Interviewer: How does a binder hold on to a helical surface crowded with arginine and lysine, with only a little hydrophobic character in between? That is the problem posed by this site on small ribosomal subunit protein bS20, from an unclassified member of candidate division Zixibacteria.

The target sequence is MPSHKSCKKRMKTSQAERMRNRGFRSRMSRVIKELRACTNRADADRKLKNAISIIDKAAQRNIIHKNKAANDKSKLTIFTSRLSE

The starting design, a 75-residue minibinder, is MSEEEKEELREIIEEIMSIVDDIHFELQIRLEELEDKAEEEGNKELAKKVERLSERADLIYEPIMNFLSALLKAA

The predicted pose of the binder on its target:
Amino acid sequence: MPSHKSCKKRMKTSQAERMRNRGFRSRMSRVIKELRACTNRADADRKLKNAISIIDKAAQRNIIHKNKAANDKSKLTIFTSRLSE
Amino acid sequence: MSEEEKEELREIIEEIMSIVDDIHFELQIRLEELEDKAEEEGNKELAKKVERLSERADLIYEPIMNFLSALLKAA
């Protein structure tokens, strides 16, 4: 009755996926927070490029849904566009 | 329903999906922090419980988003 092997396989796969994605959400959150703390357009524009790249990567890795990626990028782009130079 | 009412409904559903996404994202960050702290302190039982809670949160999140996506498609 060979049922116990599949439990170990599922546990290892889930654990590997968690290790690969570990810390990425926190990094994304930090990058977004630092951008929202900007008060001038030039700094914000540089940080926005980095934030978009990280948000896109999170979506590619299925850490976040495409909807969240699109919404976050839009909000940050609008925020940046409202900053004075 | 008029087209204006359908568009308003879609906007509400999309806003709800955005809120659910944001809550799930923050929840997973906090659970990772708790798991890391438990591991650092040698509390393997807590770390394992937190890992399981994170997995359950993913399992709850998926059908919620599937339901909202279906509503959006129907609108």

Designer: Every structure and outcome here is a computed estimate, and none is a measurement. The binder's first helix supplies most of the starting interface, with Phe25 against the target's Arg25, Met28, Ile64 and Lys68, and acidic side chains pairing with nearby positive charges. Each trial modifies the current lead and is compared with it.

Interviewer: The first trial changes the binder's aspartate 21 to glutamate and phenylalanine 25 to tyrosine. Asp21 rests against target Lys68, which Phe25 also touches. What happens?

Designer: The modelled interface deteriorates sharply, and no reliable pose emerges. The longer acid or the added hydroxyl may fit poorly, but the two cannot be separated.

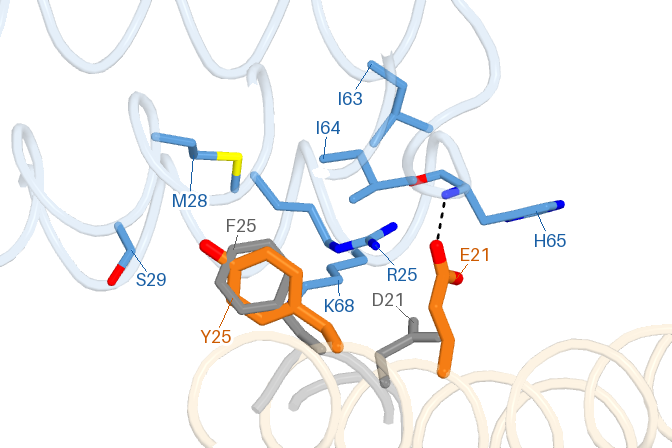
Aspartate 21 to glutamate and phenylalanine 25 to tyrosine near target Arg25, Met28, Ile64 and Lys68, with old side chains gray, new ones orange and target residues blue. Here and below, any dashes link polar atoms that lie close in one sampled model; only those that persist from model to model count as bonds in the text.

Interviewer: What about aspartate 21 to serine, with isoleucine 29 to leucine? Ile29 lies against the target's Arg25 and Ser26.

Designer: The predicted effect is positive, and this becomes the current lead. Ser21 hydrogen-bonds to the backbone of target His65 and contacts His65 and Lys68, while Leu29 keeps the same neighbours. Binder Glu14 and Ser18 now reach target Asn67, and Met17 reaches His65, although Glu32 loses a hydrogen bond to the target's Gly23 backbone. A smaller residue at 21 plausibly lets the helix settle closer, but Leu29 may contribute too.

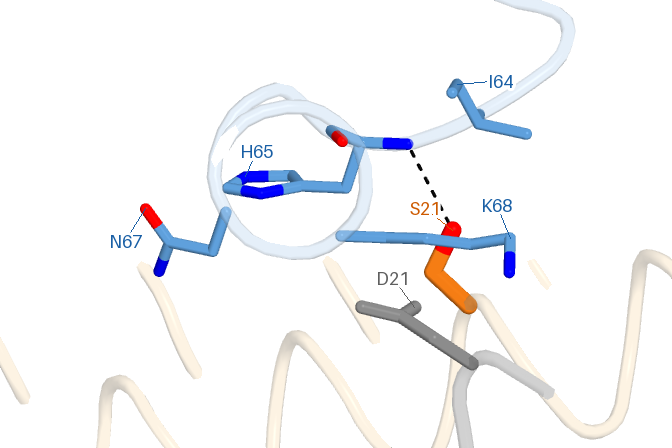
Aspartate 21 to serine, beside target Ile64, His65, Asn67 and Lys68.

Interviewer: Next come leucine 29 to serine and glutamate 35 to valine. Leu29 covers target Arg25 and Ser26, and Glu35 forms a salt bridge with Arg22.

Designer: That is predicted to weaken binding greatly. Ser29 only grazes the target's own Ser29, and Val35 finds no lasting partner. New salt bridges from binder Glu51 to Arg18 and Arg22 apparently cannot make up for the lost packing and charge pairing.

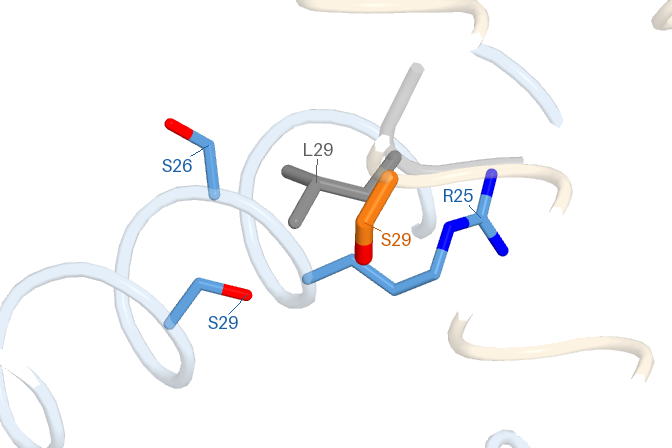
Leucine 29 to serine, facing target Arg25, Ser26 and Ser29.

Interviewer: Binder Glu32 pairs with target Arg25, and Asp36 with Arg22. Suppose we change glutamate 32 to glutamine and aspartate 36 to asparagine?

Designer: The variant is far inferior by the score and has no dependable placement. Amides keep the shape of the acids but lack their charge, so removing both attractions together may cost too much.

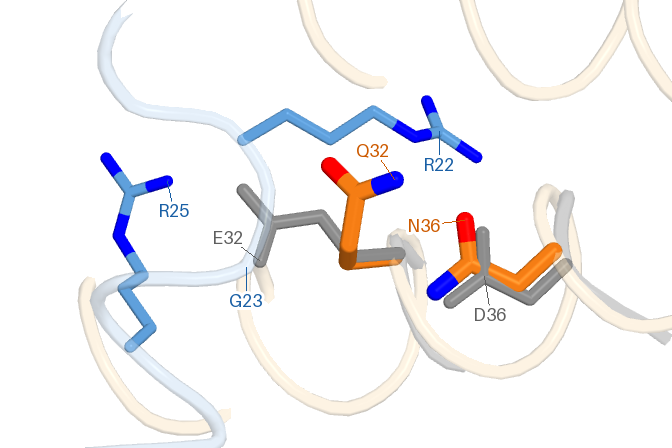
Glutamate 32 to glutamine and aspartate 36 to asparagine, overlaid on the earlier design's pose near target Arg22, Gly23 and Arg25.

Interviewer: And aspartate 36 to glutamine, with aspartate 58 to leucine? Asp36 bridges to target Arg22, and Asp58, on the binder's second helix, to Arg18.

Designer: The predicted effect is negative. Neither replacement holds a steady contact, and some packing by binder Ser21, Glu35 and Glu55 disappears. Glu35 picks up Arg18, but the loss of acids beside these arginines probably outweighs that.

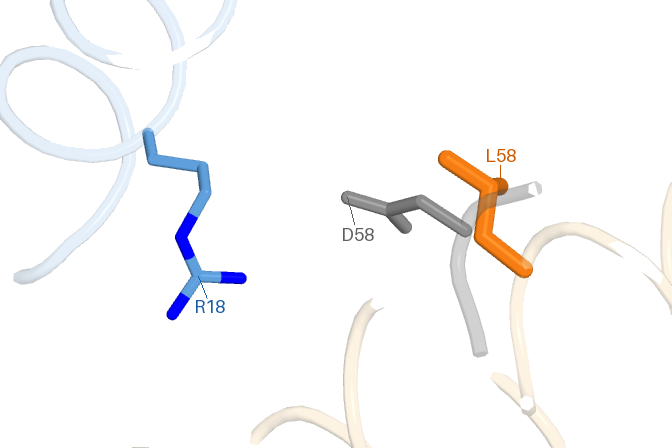
Aspartate 58 to leucine, near target Arg18.

Interviewer: Take glutamate 11 to arginine and serine 21 to alanine. Glu11 has no regular partner, while Ser21 bonds to the target's His65 backbone.

Designer: The pair is predicted to be tolerated, with no real gain, so the lead stays. Arg11 is also unengaged. Ala21 retains only Lys68, and binder Asp22 stops packing against that lysine. With the hydrogen bond gone at little apparent cost, small size may matter more here than the hydroxyl.

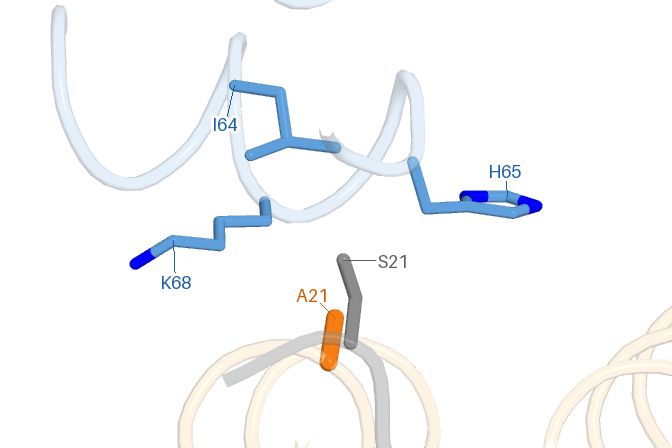
Serine 21 to alanine, beside target Ile64, His65 and Lys68.

Interviewer: Then methionine 17 to threonine and serine 18 to alanine? Met17 leans on target His65, and Ser18 touches Asn67 and hydrogen-bonds to Asn71.

Designer: The modelled interface improves, and both swaps enter the current lead. Thr17 still meets His65 and Ala18 still meets Asn67, though the Asn71 bond goes, as does binder Glu35's packing on Arg22. The contacts do not explain the gain. Alanine's preference for helices is one possibility.

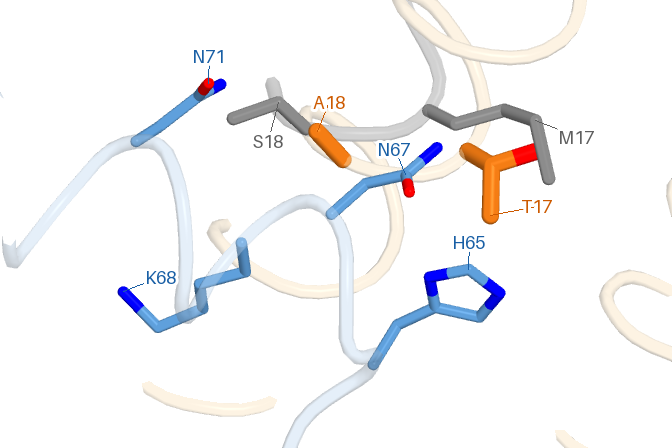
Methionine 17 to threonine and serine 18 to alanine, with target His65, Asn67, Lys68 and Asn71.

Interviewer: How do serine 21 to phenylalanine and glutamate 55 to tyrosine fare? Ser21 nestles by target His65 and Lys68, and Glu55 lies along Arg18.

Designer: They are predicted to be severely damaging, leaving the binder's position uncertain. A ring probably has no room so near the target backbone, though Tyr55 could share the blame.

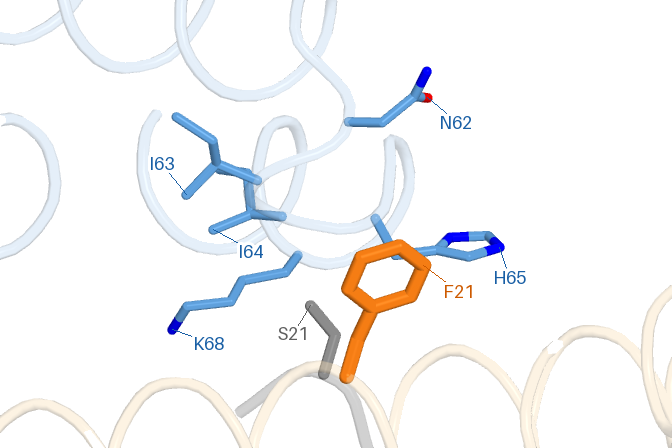
Serine 21 to phenylalanine, near target Ile63, Ile64, His65 and Lys68.

Interviewer: Binder Gln28 contacts target Arg25, and Ser54 starts out hydrogen-bonded to Arg18. What of glutamine 28 to phenylalanine and serine 54 to threonine?

Designer: The predicted effect is strongly negative, with no trustworthy complex to inspect. Added bulk might crowd either arginine, but that is conjecture.

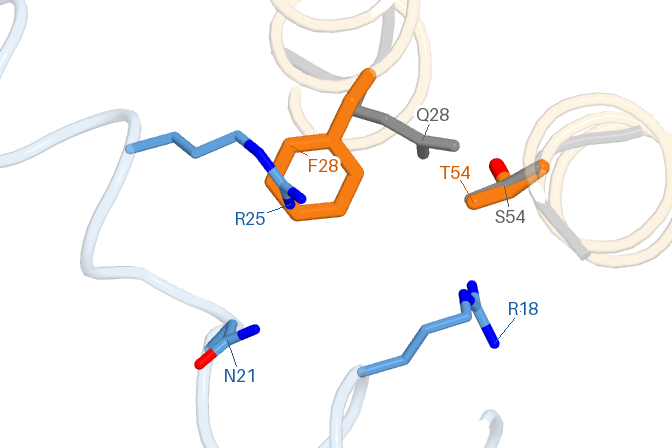
Glutamine 28 to phenylalanine and serine 54 to threonine, superposed on the earlier design's pose with target Arg18, Asn21 and Arg25.

Interviewer: Consider glutamate 14 to asparagine and glutamate 26 to histidine. Glu14 has a backbone hydrogen bond with target Asn67, and Glu26 has no stable contact.

Designer: This is predicted to strengthen binding and becomes the current lead. Asn14 keeps the backbone bond and adds another to Asn67, His26 brushes Lys68, and binder Glu35 packs against Arg22 again. An amide can both donate and accept hydrogen bonds, which may suit Asn67, although neither swap is tested alone.

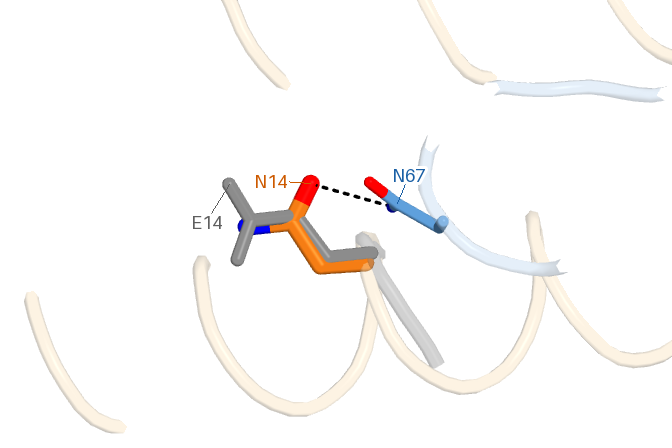
Glutamate 14 to asparagine, next to target Asn67.

Interviewer: Now glutamate 32 to aspartate and glutamate 35 to methionine. The old residues form salt bridges with target Arg25 and Arg22, respectively.

Designer: The variant is about level by the score and is not kept. Asp32 preserves the Arg25 bridge, and both new residues lie against Arg22. Binder Glu51 and Ser54 engage Arg18, while Leu29 lets go of Ser26. These gains may offset the missing charge at 35.

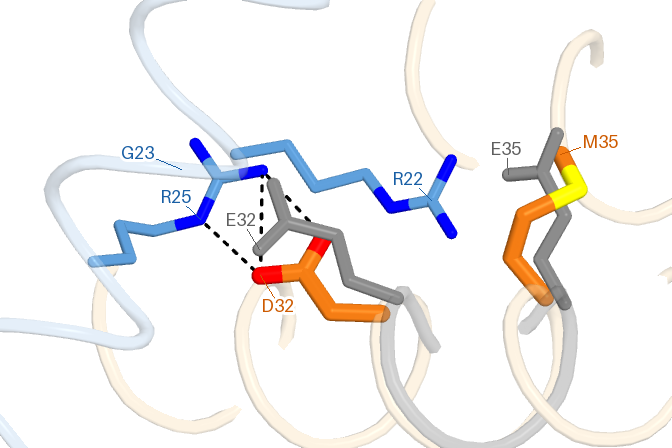
Glutamate 32 to aspartate and glutamate 35 to methionine, with target Arg22, Gly23 and Arg25.

Interviewer: What follows from alanine 18 to aspartate and serine 21 to aspartate? Ala18 sits on target Asn67, and Ser21 by His65 and Lys68.

Designer: The modelled interface deteriorates badly. Asp18 hydrogen-bonds to Asn71, and Asp21 still touches His65 and Lys68, but the backbone bond to His65 is lost. So are binder Asn14's backbone bond to Asn67 and Asp22's packing on Lys68. Carboxylates are costly to strip of water, which may make them poor fits for this close approach.

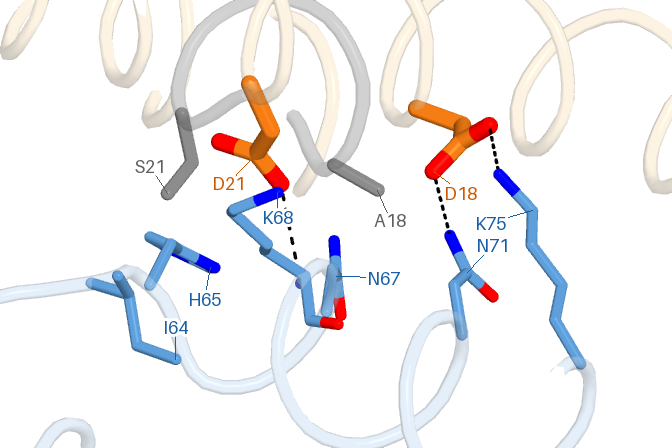
Alanine 18 to aspartate and serine 21 to aspartate, near target His65, Asn67, Lys68 and Asn71.

Interviewer: And threonine 17 to leucine, with glutamate 39 to arginine? Thr17 contacts target His65, and Glu39 pairs with Arg22.

Designer: The predicted effect is neutral, so nothing is carried forward. Leu17 keeps His65, Arg39 makes no persistent contact, and binder Glu32 now rests against Arg22. The other acids around that arginine probably make Glu39 dispensable.

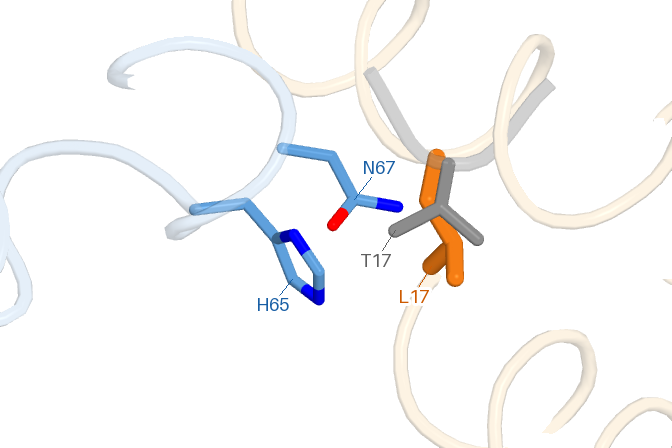
Threonine 17 to leucine, beside target His65 and Asn67.

Interviewer: Say we change serine 21 to threonine and histidine 26 to tyrosine. Ser21 bonds to the target's His65 backbone, and His26 just skims Lys68.

Designer: That is predicted to weaken binding substantially. Thr21 touches His65 and Lys68 without the hydrogen bond, Tyr26 has no steady partner, and binder Asn14 loses its backbone bond to Asn67. Since alanine is tolerated at 21, I suspect threonine's extra methyl group nudges the helix away, though Tyr26 cannot be cleared.

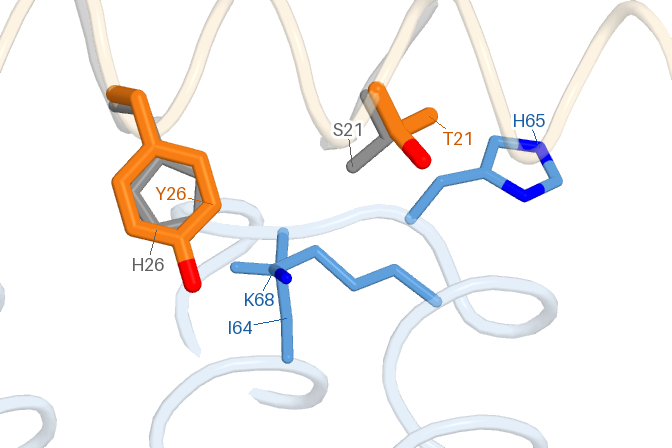
Serine 21 to threonine and histidine 26 to tyrosine, with target Ile64, His65 and Lys68.

Interviewer: How about asparagine 14 to serine and glutamate 32 to arginine? Asn14 hydrogen-bonds to target Asn67, and Glu32 bridges to Arg25.

Designer: The modelled interface holds roughly steady, and the lead is unchanged. Ser14 keeps only the backbone bond. Arg32 lies against Arg22 despite their like charges, and binder Leu29 and Glu35 each lose some packing. The contacts do not account for this tolerance, but they suggest the bridge at 32 is not essential by itself.

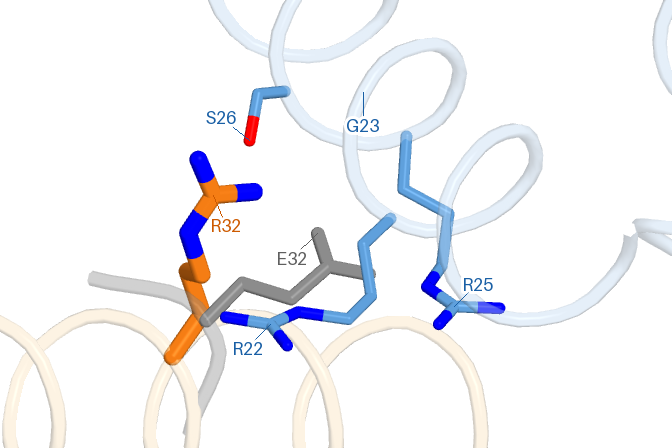
Glutamate 32 to arginine, among target Arg22, Gly23, Arg25 and Ser26.

Interviewer: At those positions, facing target Asn67 and Arg25, what about asparagine 14 to glutamate and glutamate 32 to phenylalanine?

Designer: This variant is much inferior by the score, without a credible pose. Earlier leads accommodate Glu14, so suspicion falls on Phe32, a rigid nonpolar ring in charged surroundings.

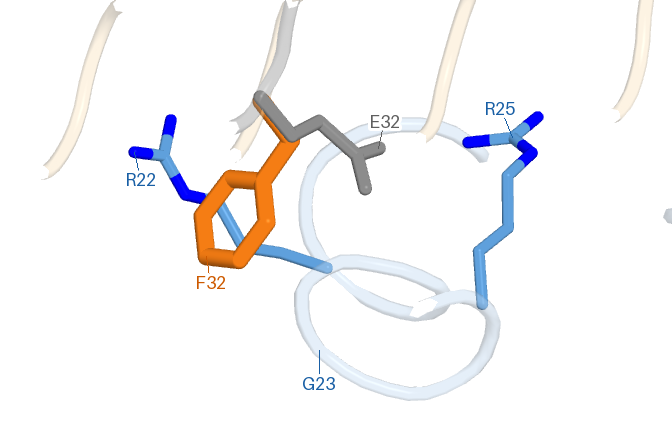
Glutamate 32 to phenylalanine, placed on the earlier design's pose near target Arg22, Gly23 and Arg25.

Interviewer: And alanine 18 to aspartate with glutamate 32 to phenylalanine, replacing the contact with target Asn67 and the bridge to Arg25?

Designer: The combination is predicted to be highly damaging, and its docking is again uncertain. Each swap also appears in another poor variant, so either or both may be responsible.

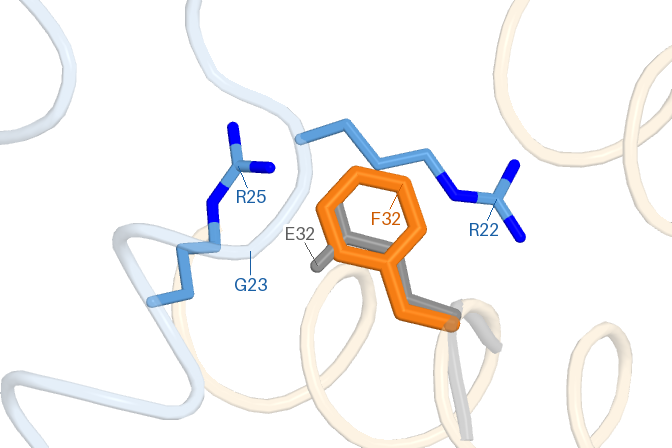
Glutamate 32 to phenylalanine, overlaid on the earlier design's pose beside target Arg22, Gly23 and Arg25.

Interviewer: Which design comes out best overall?

Designer: The one carrying Asn14, Thr17, Ala18, Ser21, His26 and Leu29. It is far superior to the start by the score, with a confidently predicted interface.

Its sequence is MSEEEKEELREIINEITAIVSDIHFHLQLRLEELEDKAEEEGNKELAKKVERLSERADLIYEPIMNFLSALLKAA

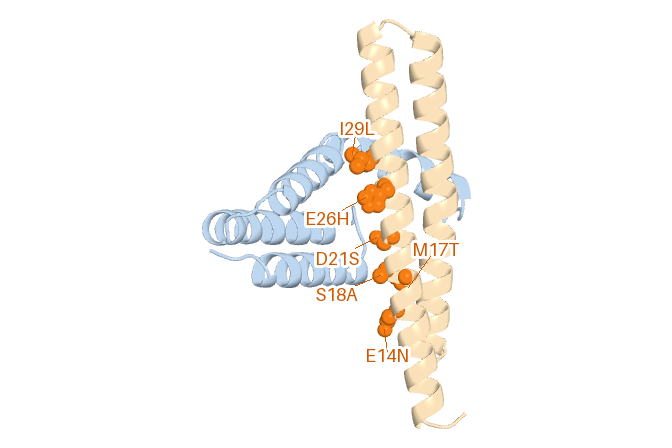
The whole final complex, with the target pale blue, the binder pale orange and side chains that differ from the start as orange spheres.

Interviewer: So what does this target want from a binder?

Designer: The predictions favor small, uncharged residues beside the target's His65, Asn67 and Lys68: serine or alanine at binder position 21, and alanine at 18. Asn14 offers hydrogen bonds to Asn67, with serine tolerated, and threonine or leucine serves at 17. In the middle, they favor keeping Phe25 against the target's Arg25, Met28, Ile64 and Lys68, flanked by Asp22 on Lys68 and by Gln28 and Leu29 on Arg25.

Around the target's arginines they favor acids, with binder Glu32 facing Arg25, Glu35, Asp36 and Glu39 facing Arg22, and Glu55 and Asp58 facing Arg18. Some of these look replaceable, but both variants lacking Asp36 and another acid fare worse. With the caution that every swap comes in a pair, the predictions argue against branching or bulk at 21, acids at 18 or 21, and phenylalanine at 32.